Side-chain edits at the interface between a nanobody and CutA

The target was the divalent-cation tolerance protein CutA from Nitrobacteraceae, with the sequence: MDQGEACVVMVTAPNKEEAERLAVATLEARLAACVQIQAITSHYWWDGKITSDAEQLLLFKTLPTKFAALRDLITSLHSYDTPEIIQLPVTAGAEKYLGWIRRETGA

The starting binder was a nanobody (VHH) of 119 residues, with the sequence: QWQLVESGGGLVQAGGSLRLSCTASGFTFDLYRMGWYRQTAGNEREWVAFIKGVGIPDYADSVKGRFTISRDNAKNTVYLQMNSLKPEDTAVYYCAALYKVRGPEEEYWGQGTPVTVSS

The site on CutA comprised strand residues Ser42, Tyr44, Trp46, Thr51, Ser52, Asp53 and Glu55, the loop residue Asp47, and a stretch running from a helix (Thr75 to Leu77) into a loop (His78 to Thr82). Residues are numbered sequentially along each chain, without an antibody numbering scheme. All structures and binding effects described here, however plausible, were computed rather than measured.

Round 1. The starting design, which served as the current lead, received threonine in place of Leu31 in CDR1 and tyrosine in place of Arg102 in CDR3. This mutant was expected to bind CutA less avidly than the lead. Neither binder could be placed reliably on the target, so the loss could not be traced to a contact or assigned to one edit.

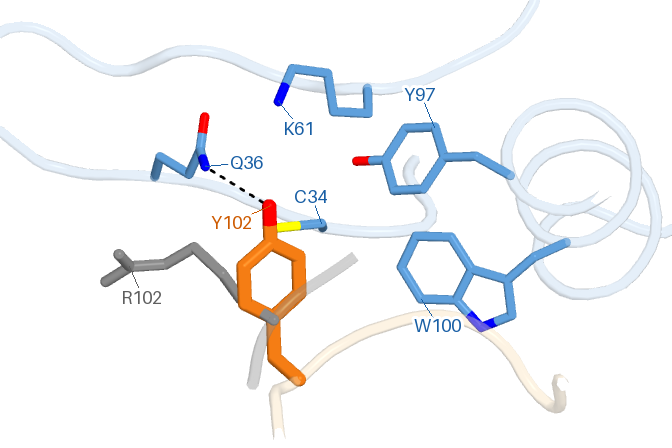
Tyrosine (orange) in place of binder Arg102 (gray), with the old binder laid onto the new pose and CutA Cys34, Gln36, Lys61, Tyr97 and Trp100 in blue. These views use one predicted model apiece and draw its polar contacts as dashes; the text goes by what most predictions agree on, which may be fewer bonds.

Round 2. Glutamine in place of Arg33 in CDR1 was combined with glycine in place of Arg102. Modeling suggested that the pair loosened binding relative to the current lead. The edits removed two positive charges and probably made CDR3 more flexible, but without a dependable pose it was unclear which change mattered.

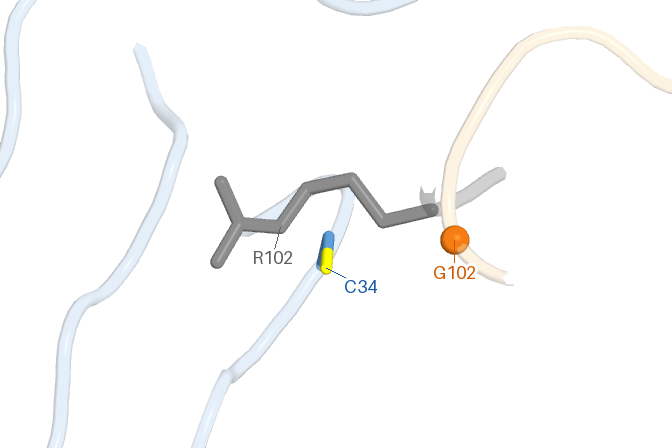
Glycine in place of binder Arg102, with the old binder laid onto the new pose and CutA Cys34 drawn.

Round 3. The sequence containing leucine in place of Arg33 was predicted to bind more loosely than the current lead. Its position on CutA remained uncertain. Because this edit stood alone, it suggested that arginine supplied something that a branched hydrocarbon could not, perhaps charge or hydrogen bonding.

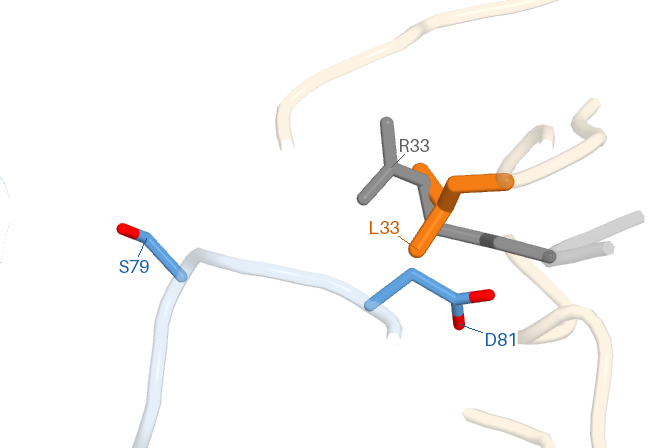
Leucine in place of binder Arg33, shown with CutA Ser79 and Asp81.

Round 4. When glutamine in place of Lys52 in CDR2 and phenylalanine in place of Tyr99 in CDR3 were introduced into the current lead, predicted binding was weakened. One edit removed a charge and the other a hydroxyl group. No trustworthy structure emerged, and their effects could not be separated.

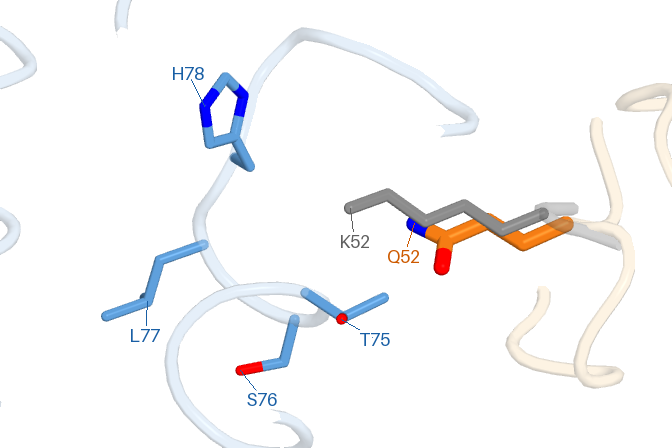
Glutamine in place of binder Lys52, shown with CutA Thr75, Ser76, Leu77 and His78.

Round 5. Phenylalanine in place of Val101 in CDR3 kept the computed affinity about level with that of the current lead. The larger hydrophobic side chain appeared to be tolerated, although the binder still had no well-defined pose. The edit was not carried forward from this round.

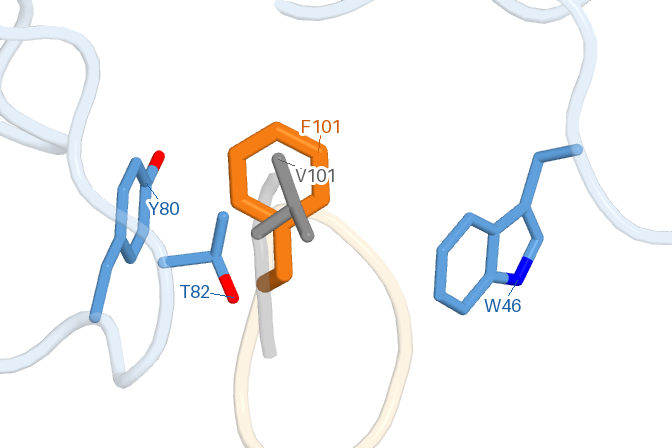
Phenylalanine in place of binder Val101, shown with CutA Trp46, Tyr80 and Thr82.

Round 6. The form of the binder with methionine in place of Arg33 was predicted to grip CutA less tightly than the current lead. No contacts could be assigned with confidence. Methionine is long and flexible like arginine but uncharged, so reach alone seemed insufficient at this position.

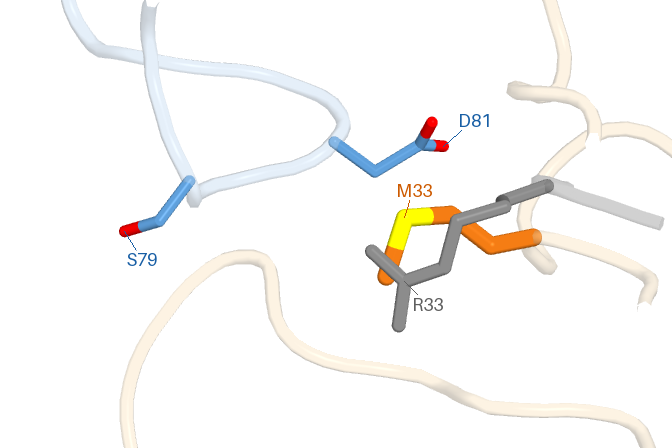
Methionine in place of binder Arg33, shown with CutA Ser79 and Asp81.

Round 7. The mutant with leucine in place of Lys100 in CDR3 was expected to bind less avidly than the current lead. A flexible, positively charged side chain had given way to a shorter, nonpolar one, but the modeled complexes were too uncertain to explain the cost.

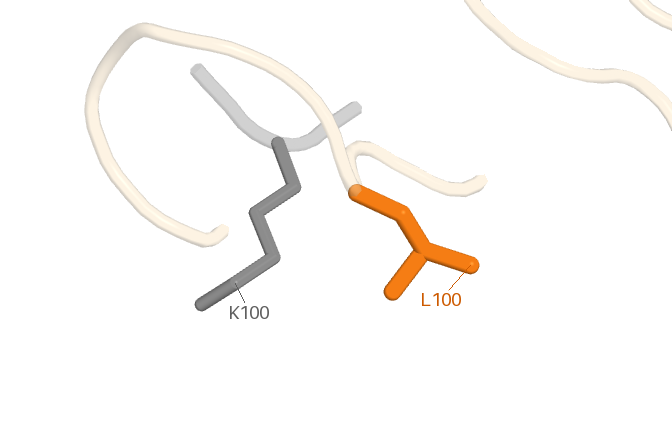
Leucine in place of binder Lys100, with the old binder laid onto the new pose and no CutA residue close enough to be drawn.

Round 8. Modeling suggested that serine in place of Arg102 loosened binding compared with the current lead. The binder's placement was again unresolved. A small polar residue may simply have offered too little surface at this point in CDR3.

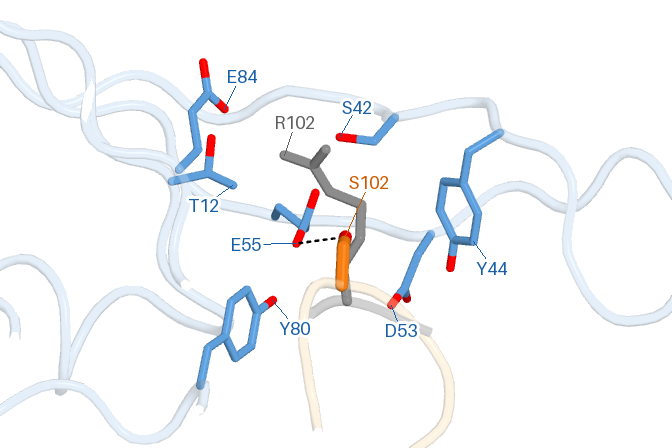
Serine in place of binder Arg102, shown with CutA residues including Ser42, Tyr44, Asp53, Glu55 and Tyr80.

Round 9. The sequence containing histidine in place of Arg33 was computed to bind more loosely than the current lead, which was still the starting design. There was no reliable pose to interpret. Leucine, methionine and histidine had each fallen short as single edits, consistent with a preference at position 33 for a long side chain with a stable positive charge.

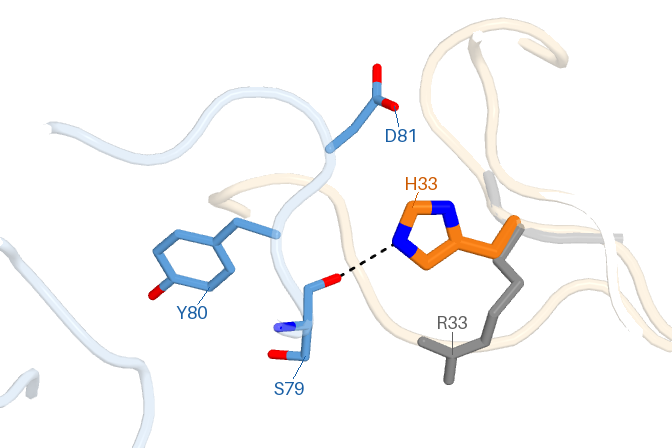
Histidine in place of binder Arg33, with the old binder laid onto the new pose and CutA Ser79, Tyr80 and Asp81 drawn.

Round 10. When histidine in place of Arg102 was introduced into the current lead, predicted binding improved. The binder, previously impossible to place with confidence, now adopted a defined pose in which His102 lay against CutA Tyr44 and Glu55 and formed a hydrogen bond to Glu55. A compact ring with polar nitrogens plausibly suited this pairing of aromatic and acidic neighbors better than the long arginine or the small serine. Tyrosine and glycine had been tried here only alongside other edits, so they offered no clean comparison. The His102 variant became the current lead.

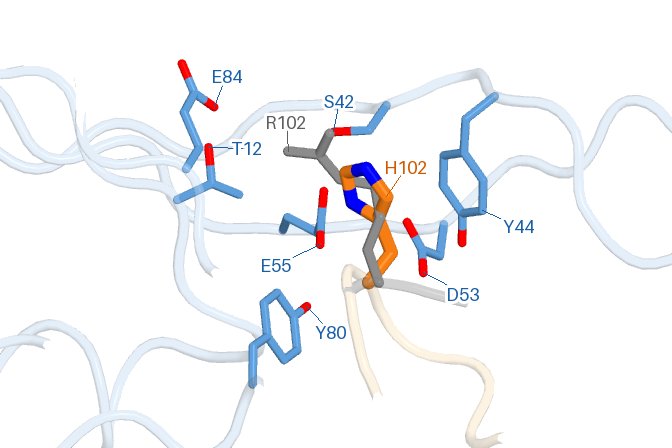
Histidine in place of binder Arg102, shown with CutA residues including Ser42, Tyr44, Asp53, Glu55 and Tyr80.

Round 11. Arginine in place of Glu106 in CDR3 raised the predicted affinity above that of the current lead. The glutamate had made no persistent contact with the target, whereas Arg106 rested against CutA Trp46 and formed a salt bridge with Asp47. Binder Tyr99 and Val101 also gained contact with Trp46. Reversing the charge probably suited the acidic loop and helped CDR3 gather around the target's indole ring. Arg106 joined His102 in the current lead.

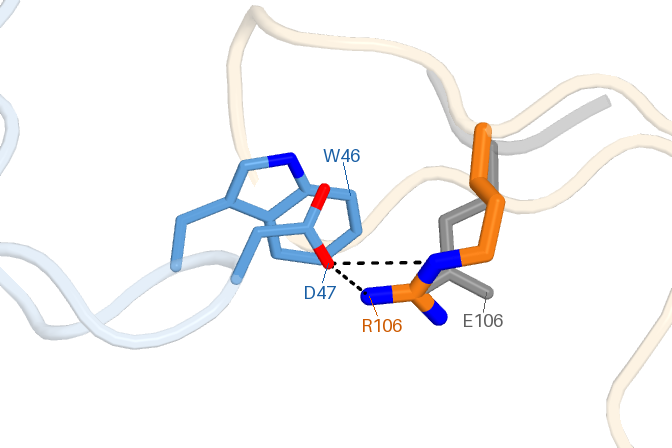
Arginine in place of binder Glu106, shown with CutA Trp46 and Asp47.

Round 12. The form with arginine in place of Gly103 in CDR3 was predicted to grip CutA far less tightly than the current lead. The glycine backbone had formed a hydrogen bond to CutA Asp53, while Arg103 made a salt bridge with that residue and a hydrogen bond to the backbone of Ala54. Elsewhere, however, binder Arg33 and Tyr99 lost their packing against CutA Asp81, and Tyr99 lost its hydrogen bond to Thr82. Accommodating the bulky side chain may have shifted the binder, buying an attractive local pairing at the expense of the wider interface. Gly103 was retained.

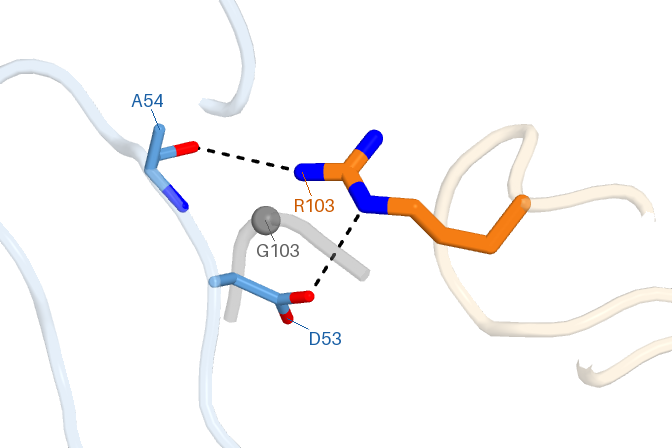
Arginine in place of binder Gly103, with the old binder laid onto the new pose and CutA Asp53 and Ala54 drawn.

Round 13. The mutant with phenylalanine in place of Arg106 was expected to bind far less avidly than the current lead. Arginine had engaged both Trp46 and Asp47 of CutA, and with phenylalanine the binder no longer had a reliable pose. An aromatic ring could in principle lie against tryptophan, but it could not form a salt bridge. Together with the weaker glutamate variant, this pointed to a role for positive charge, and Arg106 stayed.

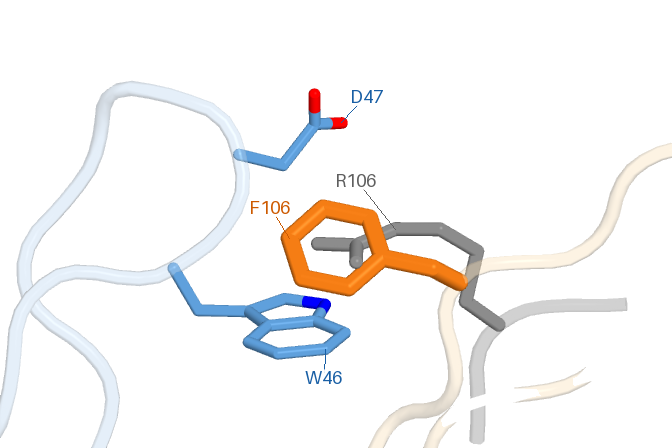
Phenylalanine in place of binder Arg106, shown with CutA Trp46 and Asp47.

Round 14. The modeled complex suggested that phenylalanine in place of Val101, now alongside His102 and Arg106, did not appreciably change binding relative to the current lead. Valine had touched CutA Trp46, and phenylalanine reached Thr82 as well. Against this, binder Arg33 lost its hydrogen bond to the backbone of CutA Ser79 and its packing against Asp81, while binder Lys100 lost a main-chain hydrogen bond with Thr82. Gains and losses apparently balanced, and the lead was unchanged.

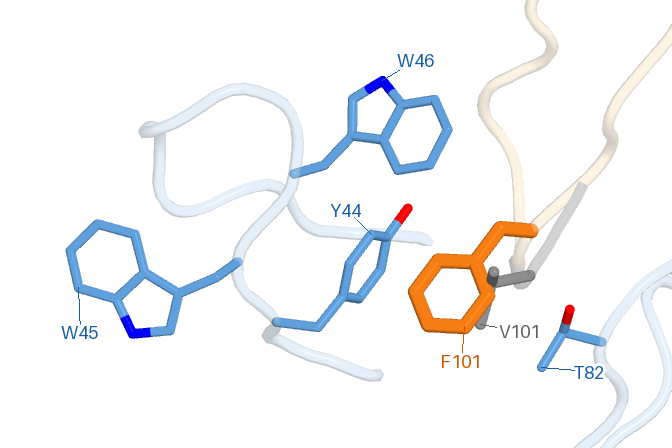
Phenylalanine in place of binder Val101, shown with CutA Tyr44, Trp45, Trp46 and Thr82.

Round 15. The sequence containing both phenylalanine in place of Val101 and arginine in place of Pro104 in CDR3 was predicted to bind more tightly than the current lead. Where valine had met only CutA Trp46, Phe101 also contacted Tyr44 and Thr82. Arg104 preserved proline's packing against CutA Tyr44 and Trp46, and added contact with Thr51, hydrogen bonds to Thr51 and the Ser52 backbone, and a salt bridge with Asp53. Binder Lys100 again lost its main-chain bond with CutA Thr82. Since Phe101 alone had been neutral, the gain appeared to depend on Arg104, although whether it needed Phe101 was not tested. Both edits entered the current lead.

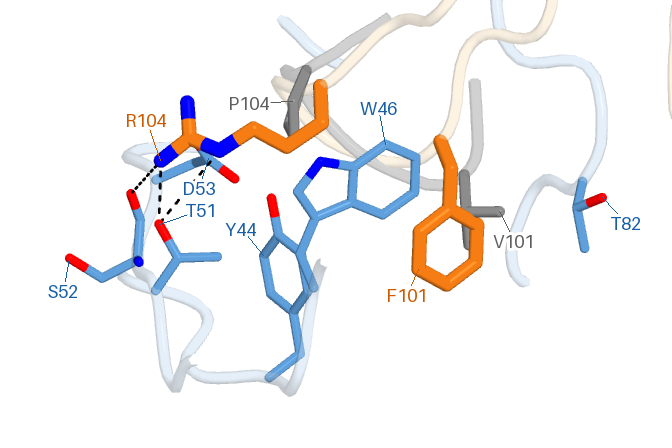
Arginine in place of binder Pro104 and phenylalanine in place of Val101, shown with CutA Tyr44, Trp46, Thr51, Ser52, Asp53 and Thr82.

Round 16. When tryptophan in place of Lys100 and alanine in place of Gly103 were introduced into the current lead, predicted binding was weakened. Binder Trp100 reproduced the lysine's packing against CutA Tyr80 and its backbone hydrogen bonds with Asp81. Ala103 touched CutA Asp53 but lacked glycine's backbone hydrogen bond to it, and binder Arg104 lost its hydrogen bonds to CutA Thr51 and Ser52. Even a methyl group at position 103 may have disturbed the loop, in keeping with round 12, but a contribution from tryptophan could not be excluded. Neither edit was kept.

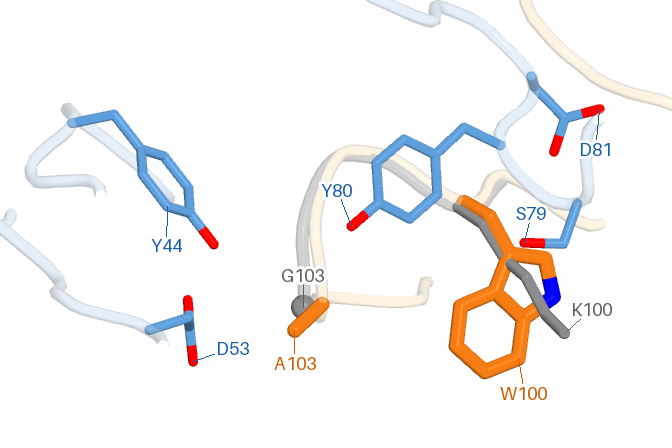
Tryptophan in place of binder Lys100 and alanine in place of Gly103, shown with CutA Tyr44, Asp53, Ser79, Tyr80 and Asp81.

The best design overall came from round 15 and differed from the start by Phe101, His102, Arg104 and Arg106, all in CDR3. It was predicted to bind far better than the starting nanobody, although confidence in its modeled interface was only moderate. Its sequence was: QWQLVESGGGLVQAGGSLRLSCTASGFTFDLYRMGWYRQTAGNEREWVAFIKGVGIPDYADSVKGRFTISRDNAKNTVYLQMNSLKPEDTAVYYCAALYKFHGREREYWGQGTPVTVSS

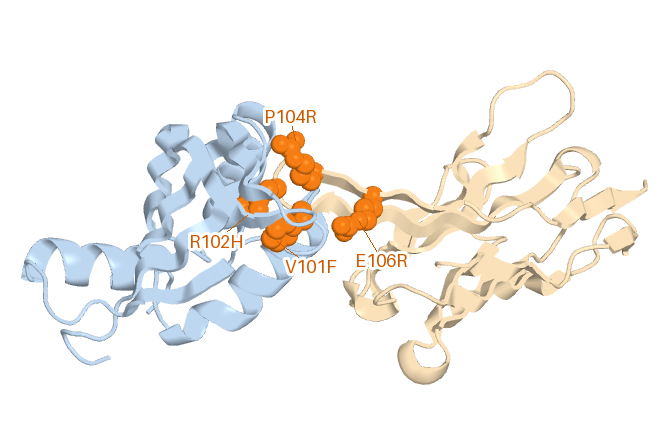
The whole final complex, with CutA in pale blue, the binder in pale orange and the side chains that differ from the start as orange spheres.

Taken together, the predictions favored a binder whose CDR3 covered CutA Tyr44 and Trp46 while pairing with the surrounding acidic residues. Three binder positions did both jobs: histidine at 102 met Tyr44 and Glu55, arginine at 104 spanned both rings and reached Asp53, and arginine at 106 linked Trp46 with Asp47. Position 101 supplied hydrophobic packing, with no advantage for phenylalanine over valine on its own.

On the other side of the site, the models favored keeping binder Arg33 for its salt bridge with CutA Asp81, and Tyr99 for its ring packing and hydrogen bond to Thr82. Binder Lys100 lay against CutA Tyr80 and held Asp81 through its backbone. In CDR2, Lys52 bonded to the backbone of CutA Thr75, Ser76 and His78, and Ile56 rested against Ser76. The predictions argued against removing the positive charge at binder positions 33, 100 or 106, placing a very small residue at 102, or giving Gly103 a side chain, particularly a large one. They also counseled against judging an edit by its new contacts without checking what was lost elsewhere.